# Minibinder design against a bacterial VOC domain-containing protein

Target sequence: MTPAALLVHVPDVEAGLDWYQKAFPMAELVYLPDYDFTLLRLGDFVIELVQADAKVSNGKSGTVLYWLTDNLQTRIEELCALGAKLYRGPLDIEDGMIMLQLEDPFGNLIGLRGRKK

Starting minibinder: GPINLVVLVAFQPDEDGNPVLMILVPAGEYSPSDEEKAEIAELIKARVEEETGFKLPDDLVLEDDEDLGLLYTMPIPVLPDDDGNLTFTVTIER

Folding the sequences together gives this model.
């Protein structure tokens, strides 16, 4: 089986889409007219910004998606310039990698992972 | 011209579980001189004290890290009850 989608729960879907498009400019903004819904596409994988509510809310618990990058400093700087803030790390991990977690402006976590030089 | 640097401050346990304050300044291709590092350190000390009341050491020295930019870590007695983490920008002139 293959991972297909990440759902990011935000209090304001339009603000969430705007931020995530700027944060991940390699993703394609795709409008689905039959559902009046817009998502971010990364090949066969999608990121969906969905309305948080009492049943499903934004937050830091559970699962964190990690993005692999070959330029960790640049990605940290870019995301923080957009309003992300450091949550945890940097930490050395196996296979000569460094990881850290940033908090997006909506209270969700974004993982970054990069190889040490 | 002006150089804008993102500064990240975290209060977190280190790898042994001991409370630390950590400062990370991603620098990208910018390679600050010792004088520029000292200027950056003064701006960080002022901003952290203003935002949190925490007084960083007068002799704080930002260390180069090939993968992360500029780093500084210090032990602290206890982690704050709240998050306490900061992210802000400082500007220096070149």
């Amino acid at each position: 089986m293959t991972p297909a989608a990440l759902l990011v729960h935000v209090p304001d879907v339009e603000a969430g889409l705007d931020w995530y498009q700027k944060a991940f400019p390699m993703a394609e903004l795709v409008y689905l007219p039959d559902y009046d819904f817009t998502l971010l596409r990364l090949g066969d994988f999608v990121i969906e910004l969905v309305q948080a509510d009492a049943k499903v809310s934004n937050g830091k618990s559970g699962t964190v998606l990690y993005w692999l990058t070959d330029n960790l400093q640049t990605r940290i700087e870019e995301l923080c310039a957009l309003g992300a803030k450091l949550y945890r790390g940097p930490l050395d991990i196996e296979d000569g990698m460094i990881m850290l977690q940033l908090e997006d402006p909506f209270g969700n976590l974004i993982g970054l992972r990069g190889r040490k030089k | 011209g002006p150089i804008n640097l993102v500064v990240l401050v975290a209060f977190q346990p280190d790898e042994d579980g001991n409370p630390v304050l950590m400062i990370l300044v991603p620098a990208g291709e910018y390679s600050p001189s010792d004088e520029e590092k000292a200027e950056i350190a003064e701006l960080i000390k002022a901003r952290v004290e203003e935002e949190t009341g925490f007084k960083l050491p007068d002799d704080l020295v930002l260390e180069d890290d090939e993968d992360l930019g500029l780093l500084y870590t210090m032990p602290i007695p206890v982690l704050p009850d709240d998050d306490g983490n900061l992210t802000f920008t400082v500007t220096i002139e070149r």

Every structure and binding outcome described here is predicted by computation, and none has been measured.

## Contacts around target Gly89 and Pro90

Gln12His + Asp67Glu ranks far worse than the starting binder, which is the template (the best design so far). In the template, Gln12 hydrogen-bonds to the backbone of target Gly89, while Asp67 bonds to target Gln73 and Lys117 and rests against Ile98 and Lys116. The variant has no reliable binding pose, and either substitution could be responsible.

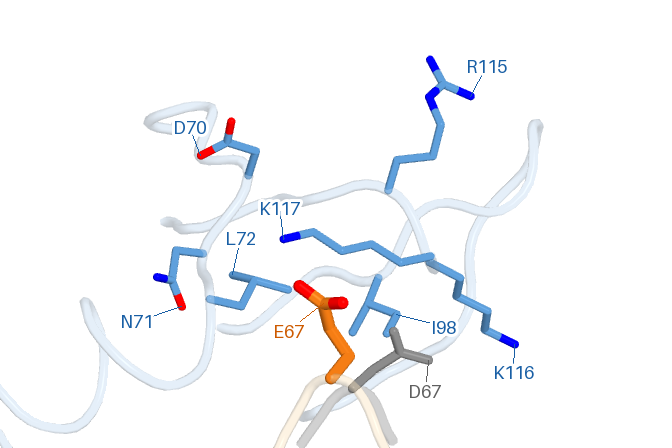
Asp67Glu near target Ile98, Lys116 and Lys117, with the old side chain gray, the new one orange and target residues blue. Each close-up shows one of several predicted models, with close polar atoms joined by dashes; the text follows the consensus of the predictions, so the two can differ.

Leu68Glu + Asn85Ser also ranks far worse, with no dependable placement on the target. Binder Leu68 covers target Pro90 and Ile98, a nonpolar patch where burying a charge is probably costly. Serine may also be too short to keep Asn85's hydrogen bond to the target Leu86 backbone.

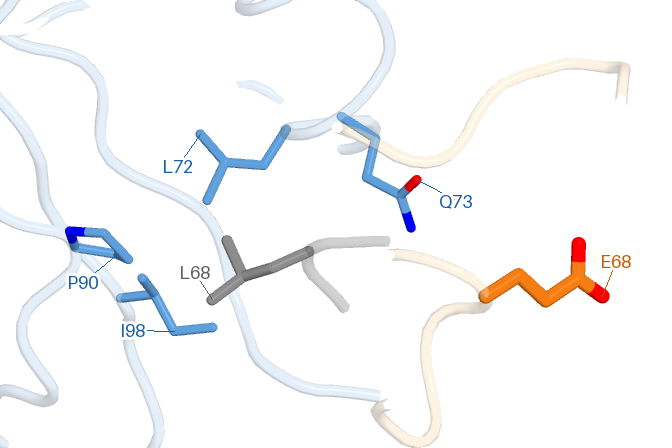
Leu68Glu, overlaid on the template pose, near target Pro90 and Ile98.

Gln12Leu alone ranks far worse, and the predicted complex becomes uncertain. Leucine offers similar bulk but lacks the amide that bonds to the target Gly89 backbone, suggesting that this position needs a polar group.

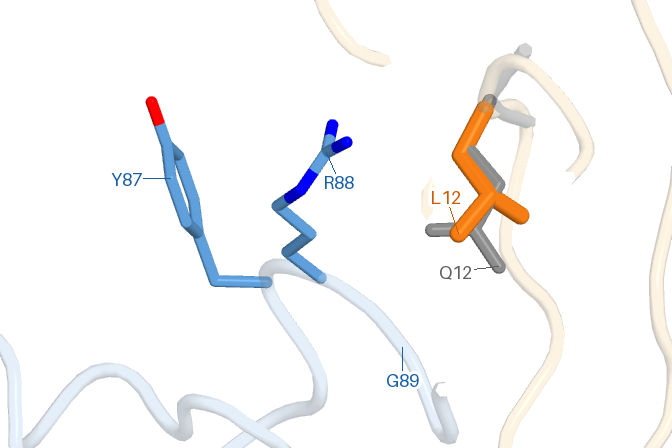
Gln12Leu, overlaid on the template pose, beside target Tyr87, Arg88 and Gly89.

## The target helix and neighboring strands

With Pro26Lys, the design ranks far worse and has no convincing pose. Binder Pro26 lies against Gln73, Ile76 and Glu77 of the target helix. Its ring probably both fits this surface and stiffens the loop, roles that a flexible lysine would fill poorly despite the nearby negative charge.

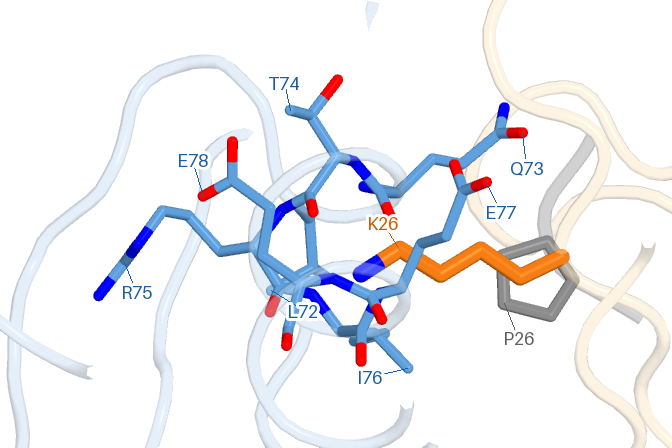
Pro26Lys, overlaid on the template pose, beside target Gln73, Ile76 and Glu77.

Glu66Met + Thr87Ser ranks worse. In the template, Glu66 touches target Lys117 and bonds through its backbone to Gln73, while binder Thr87 contacts target Cys80 and Lys85 and bonds to the Leu86 backbone. The variant's pose is unclear; losing either the acid or threonine's methyl group could matter.

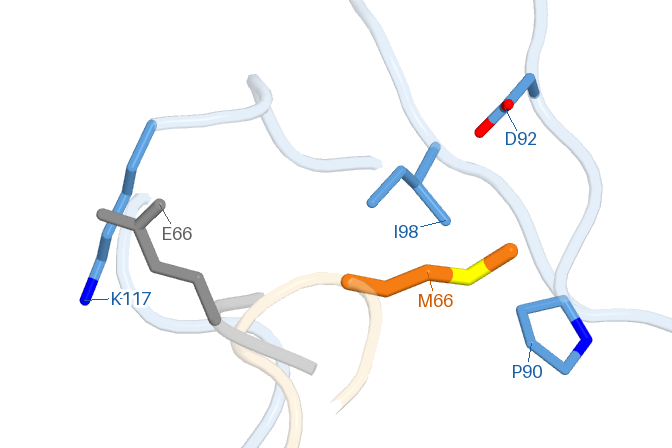
Glu66Met, overlaid on the template pose, near target Asp92, Ile98 and Lys117.

Glu29Lys + Leu68Phe ranks better and becomes the template. Binder Glu29 had no consistent target contact, whereas Lys29 forms a salt bridge with target Glu77. Phe68 keeps the contact with target Pro90 and Ile98, offering a broader nonpolar face. Binder Gln12 also gains a bond to the target Pro90 backbone, while binder Ala10 loses its packing on target Leu86. Both substitutions make chemical sense, but their contributions cannot be separated.

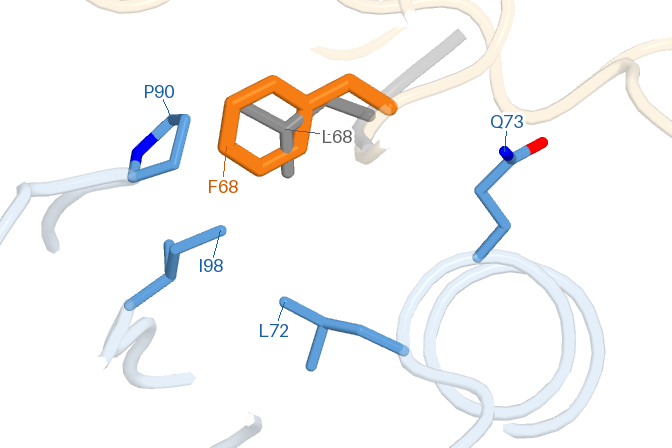
Leu68Phe beside target Pro90 and Ile98.

Gly28Glu ranks better too, and is carried forward. The binder's backbone hydrogen bond to target Gln73 remains, and the new side chain leans against that same residue. Binder Val6 also picks up contact with target Glu77. Added packing or a less flexible loop may explain the gain.

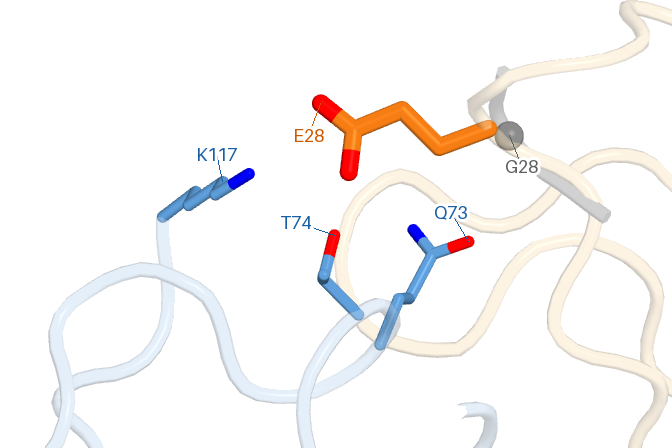
Gly28Glu near target Gln73, Thr74 and Lys117.

Thr87Trp ranks far worse, leaving no trustworthy pose. The large indole probably cannot fit where threonine nestles against target Cys80 and Lys85, and it cannot reproduce the hydroxyl's bonding to the target Leu86 backbone.

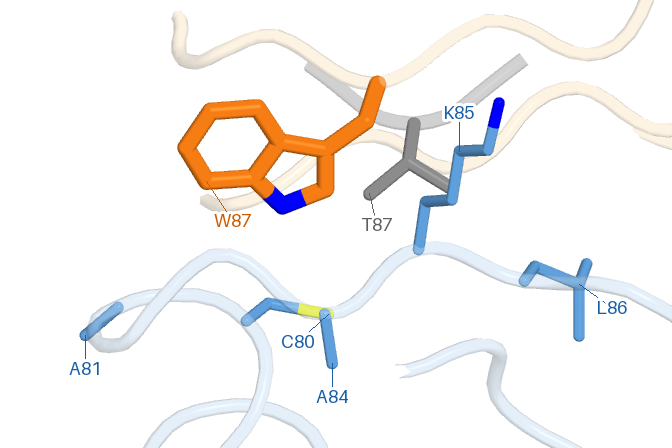
Thr87Trp near target Cys80, Lys85 and Leu86.

Val6Ile + Phe68Tyr ranks far better and is the new template. Each residue keeps its partners: target Glu77 and Cys80 for Ile6, and Pro90 and Ile98 for Tyr68. Binder Pro26 gains packing against target Glu77, while binder Gly69 loses a backbone bond to Gln73. A closer fit from the added methyl or hydroxyl is plausible, but the contacts do not explain so large a gain.

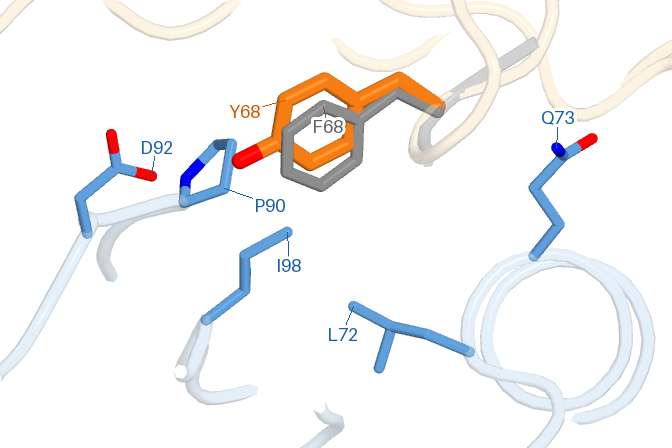
Phe68Tyr near target Pro90, Asp92 and Ile98.

## Along target residues 86 to 91

Gln12Asn + Leu24Ala ranks worse. The shorter Asn12 keeps the bond to the target Pro90 backbone and touches Gly89 and Leu91, but loses the bond to Gly89. Ala24 gives up leucine's packing on target Pro90. At target Glu77, binder Tyr30 gains a hydrogen bond and Pro26 loses contact. Either shortened side chain could account for the decline.

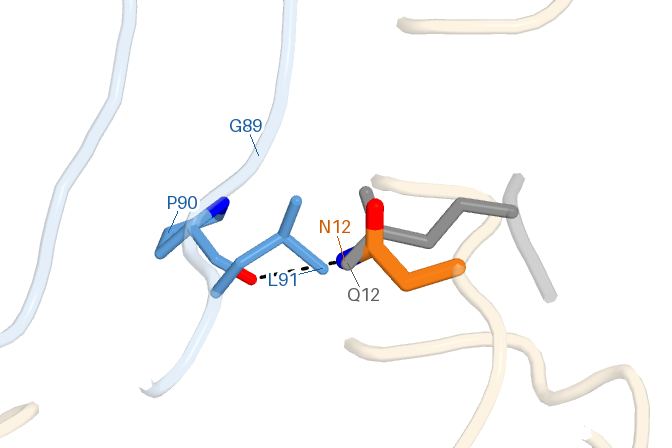
Gln12Asn beside target Gly89, Pro90 and Leu91.

The binder pair Ala10Leu + Leu86Phe ranks far worse and cannot be placed with confidence. Ala10 only grazes target Leu86, Gly89 and Pro90, and the binder's own Leu86 only grazes target Leu86. The extra bulk may crowd the interface or disturb the binder's sheet.

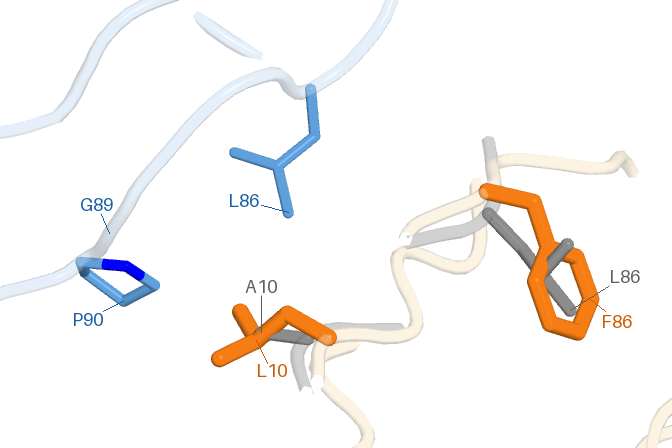
Binder Ala10Leu + Leu86Phe near target Leu86, Gly89 and Pro90.

For Asn85Asp, the ranking is far worse. In the current template, Asn85 rests on target Leu86 and hydrogen-bonds to the Tyr87 backbone. Asp85 hardly reaches either, and binder Pro26 loses contact with target Glu77. Aspartate has nearly the same shape but cannot donate a side-chain hydrogen bond, which is the likely problem.

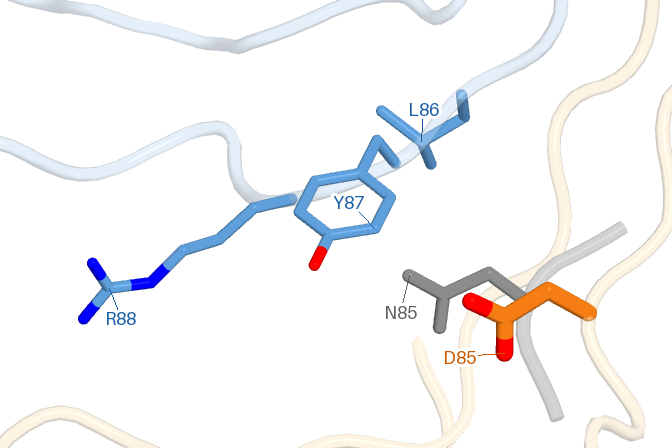
Asn85Asp beside target Leu86, Tyr87 and Arg88.

## Packing at the target helix and Pro90

Ile6Pro + Glu28Gly ranks far worse, without a credible pose. Proline replaces the side chain lying on target Glu77 and Cys80 and removes a backbone NH, which probably disrupts the binder's first strand. Glycine also undoes the earlier favorable substitution in the loop bonded to target Gln73.

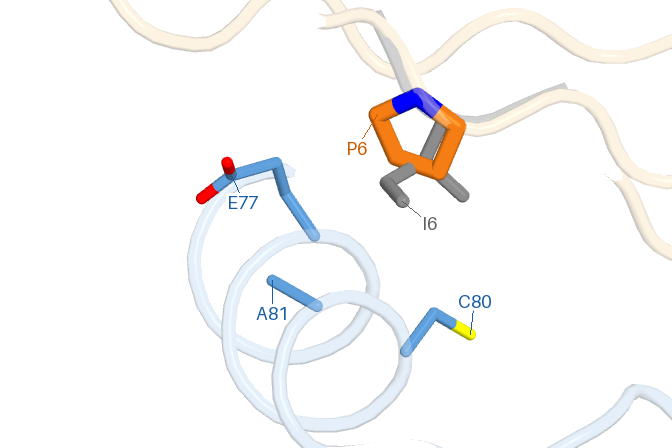
Ile6Pro, overlaid on the template pose, near target Glu77, Cys80 and Ala81.

Ala10Phe ranks worse. The ring packs on target Leu86, Gly89 and Pro90, which alanine only brushed, and binder Glu28, Tyr30 and Asp67 gain polar contacts with target Lys117, Glu77 and Gln73, respectively. However, binder Gln12 loses its hold on target Gly89, and Leu8 leaves target Ile76. The ring seems to displace contacts more valuable than those it adds.

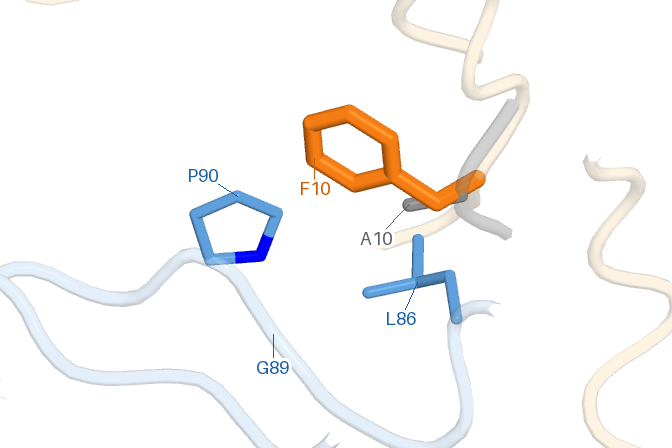
Ala10Phe beside target Leu86, Gly89 and Pro90.

Val20Tyr + Tyr68Leu ranks worse as well. Binder Val20 had no lasting target contact, and Tyr20 only skims target Pro90 and Leu91. Leu68 still meets target Pro90 and Ile98. The result fits a preference for an aromatic ring at 68, though Tyr20 may contribute to the drop.

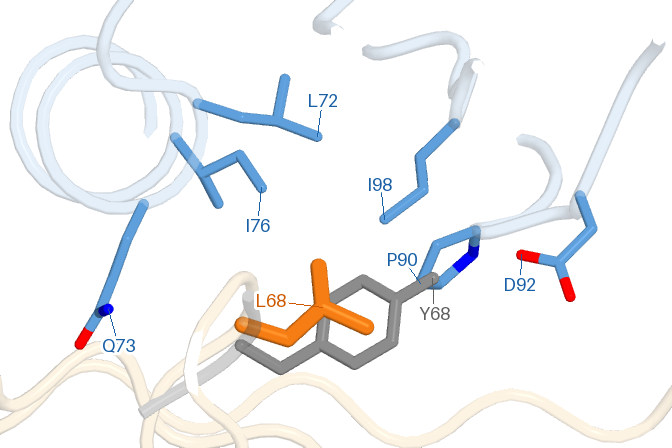
Tyr68Leu near target Ile76, Pro90 and Ile98.

## Backbone contacts and the interface rim

Gln12Glu + Asp65Leu ranks far worse, and no clear pose emerges. Glutamate lacks the hydrogen-bond donor that Gln12 can offer the backbone of target Gly89 and Pro90, while binder Asp65 has only marginal contact with target Gln73. This pair alone cannot show which change matters.

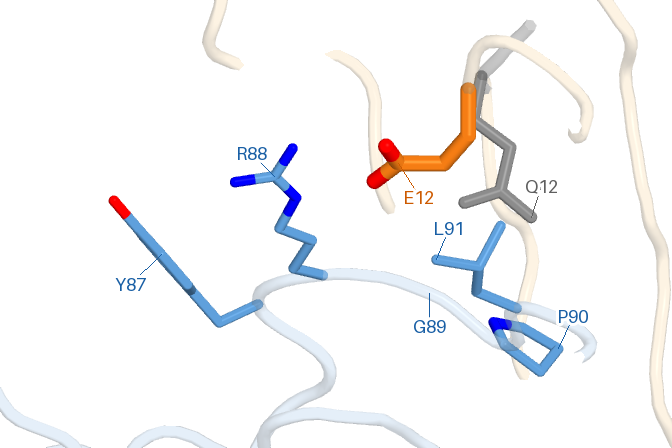
Gln12Glu near target Gly89, Pro90 and Leu91.

With Leu8Asp + Asp67Ile, the design ranks far worse and its placement is uncertain. Asp8 puts a charge where leucine met the nonpolar target residues Ile76 and Leu86. Ile67 removes an acid that lay against target Ile98 and Lys116 and bonded to the Lys117 backbone. Either mismatch could be enough.

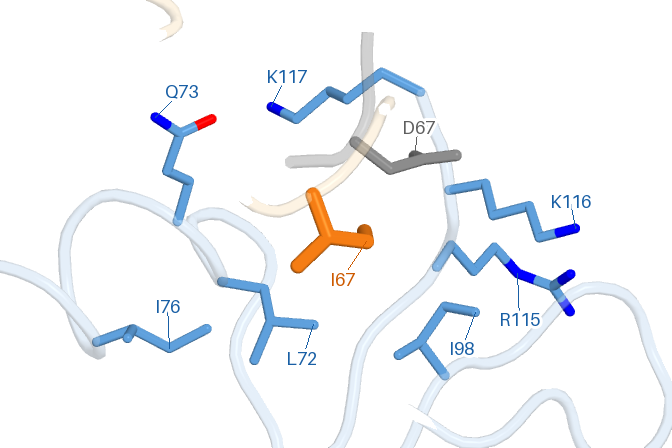
Asp67Ile near target Ile98, Lys116 and Lys117.

Binder Leu86Ile ranks about the same, so the template is kept. Leucine made only a glancing contact with target Leu86, and isoleucine makes no persistent one. A similar nonpolar residue appears acceptable at this peripheral strand position.

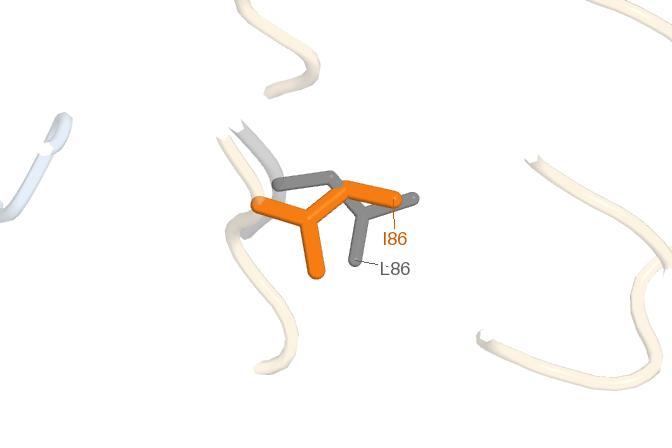
Binder Leu86Ile, with no target residue close enough to draw.

Asp65Leu on its own ranks far worse, again without a reliable pose. Its faint contact with target Gln73 does not explain this; the aspartate may instead support the binder's adjoining loop. Because this substitution is sufficient for a large drop, the earlier paired result cannot be pinned on Gln12Glu.

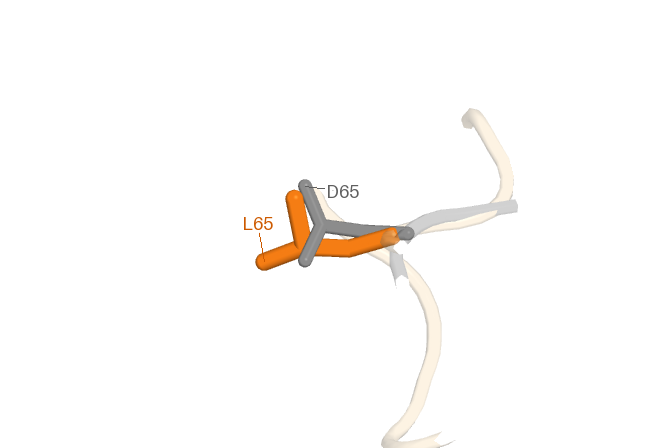
Asp65Leu, overlaid on the template pose, with no target residue close enough to draw.

## What the target wants from a binder

The best design carries Val6Ile + Gly28Glu + Glu29Lys + Leu68Tyr. It ranks far better than the start, and its interface is predicted with confidence.

Final sequence: GPINLIVLVAFQPDEDGNPVLMILVPAEKYSPSDEEKAEIAELIKARVEEETGFKLPDDLVLEDDEDYGLLYTMPIPVLPDDDGNLTFTVTIER

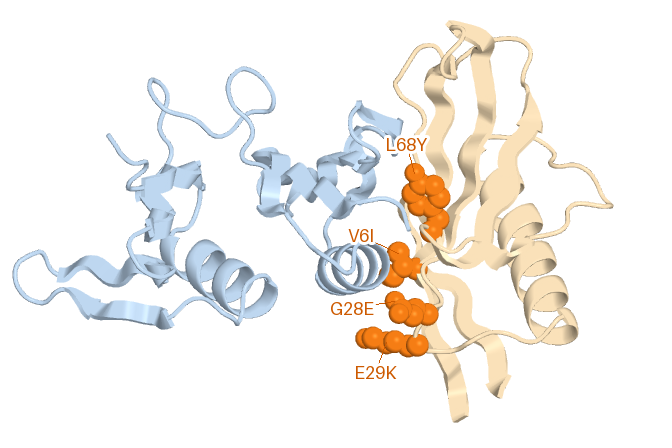
The final complex, with the target pale blue, the binder pale orange and side chains that differ from the start as orange spheres.

The predictions favor nonpolar packing surrounded by well-placed hydrogen bonds. Binder Ile6, Leu8 and Pro26 cover the target helix around Ile76, Glu77 and Cys80, with Leu8 also reaching target Leu86. Binder Met22, Leu24 and Tyr68 gather around target Pro90, and Tyr68 extends to Ile98. An aromatic ring at 68 and a positive charge at 29, facing target Glu77, appear favorable, although both were tested only in pairs.

For the target's exposed backbone, the predictions favor amides at binder positions 12 and 85, threonine at 87 and probably aspartate at 67. Binder residues 27, 28 and 66 hold target Gln73 through their backbones, with glutamate preferred over glycine at 28.

The single substitutions argue against leucine at 12 or 65, lysine at 26, aspartate at 85, and large rings at 10 or 87. The pairs suggest, less firmly, avoiding acids at 8 and 68 and proline at 6. Light contact with the target does not make a position free to change, as binder Ala10 and Asp65 both show in these predictions.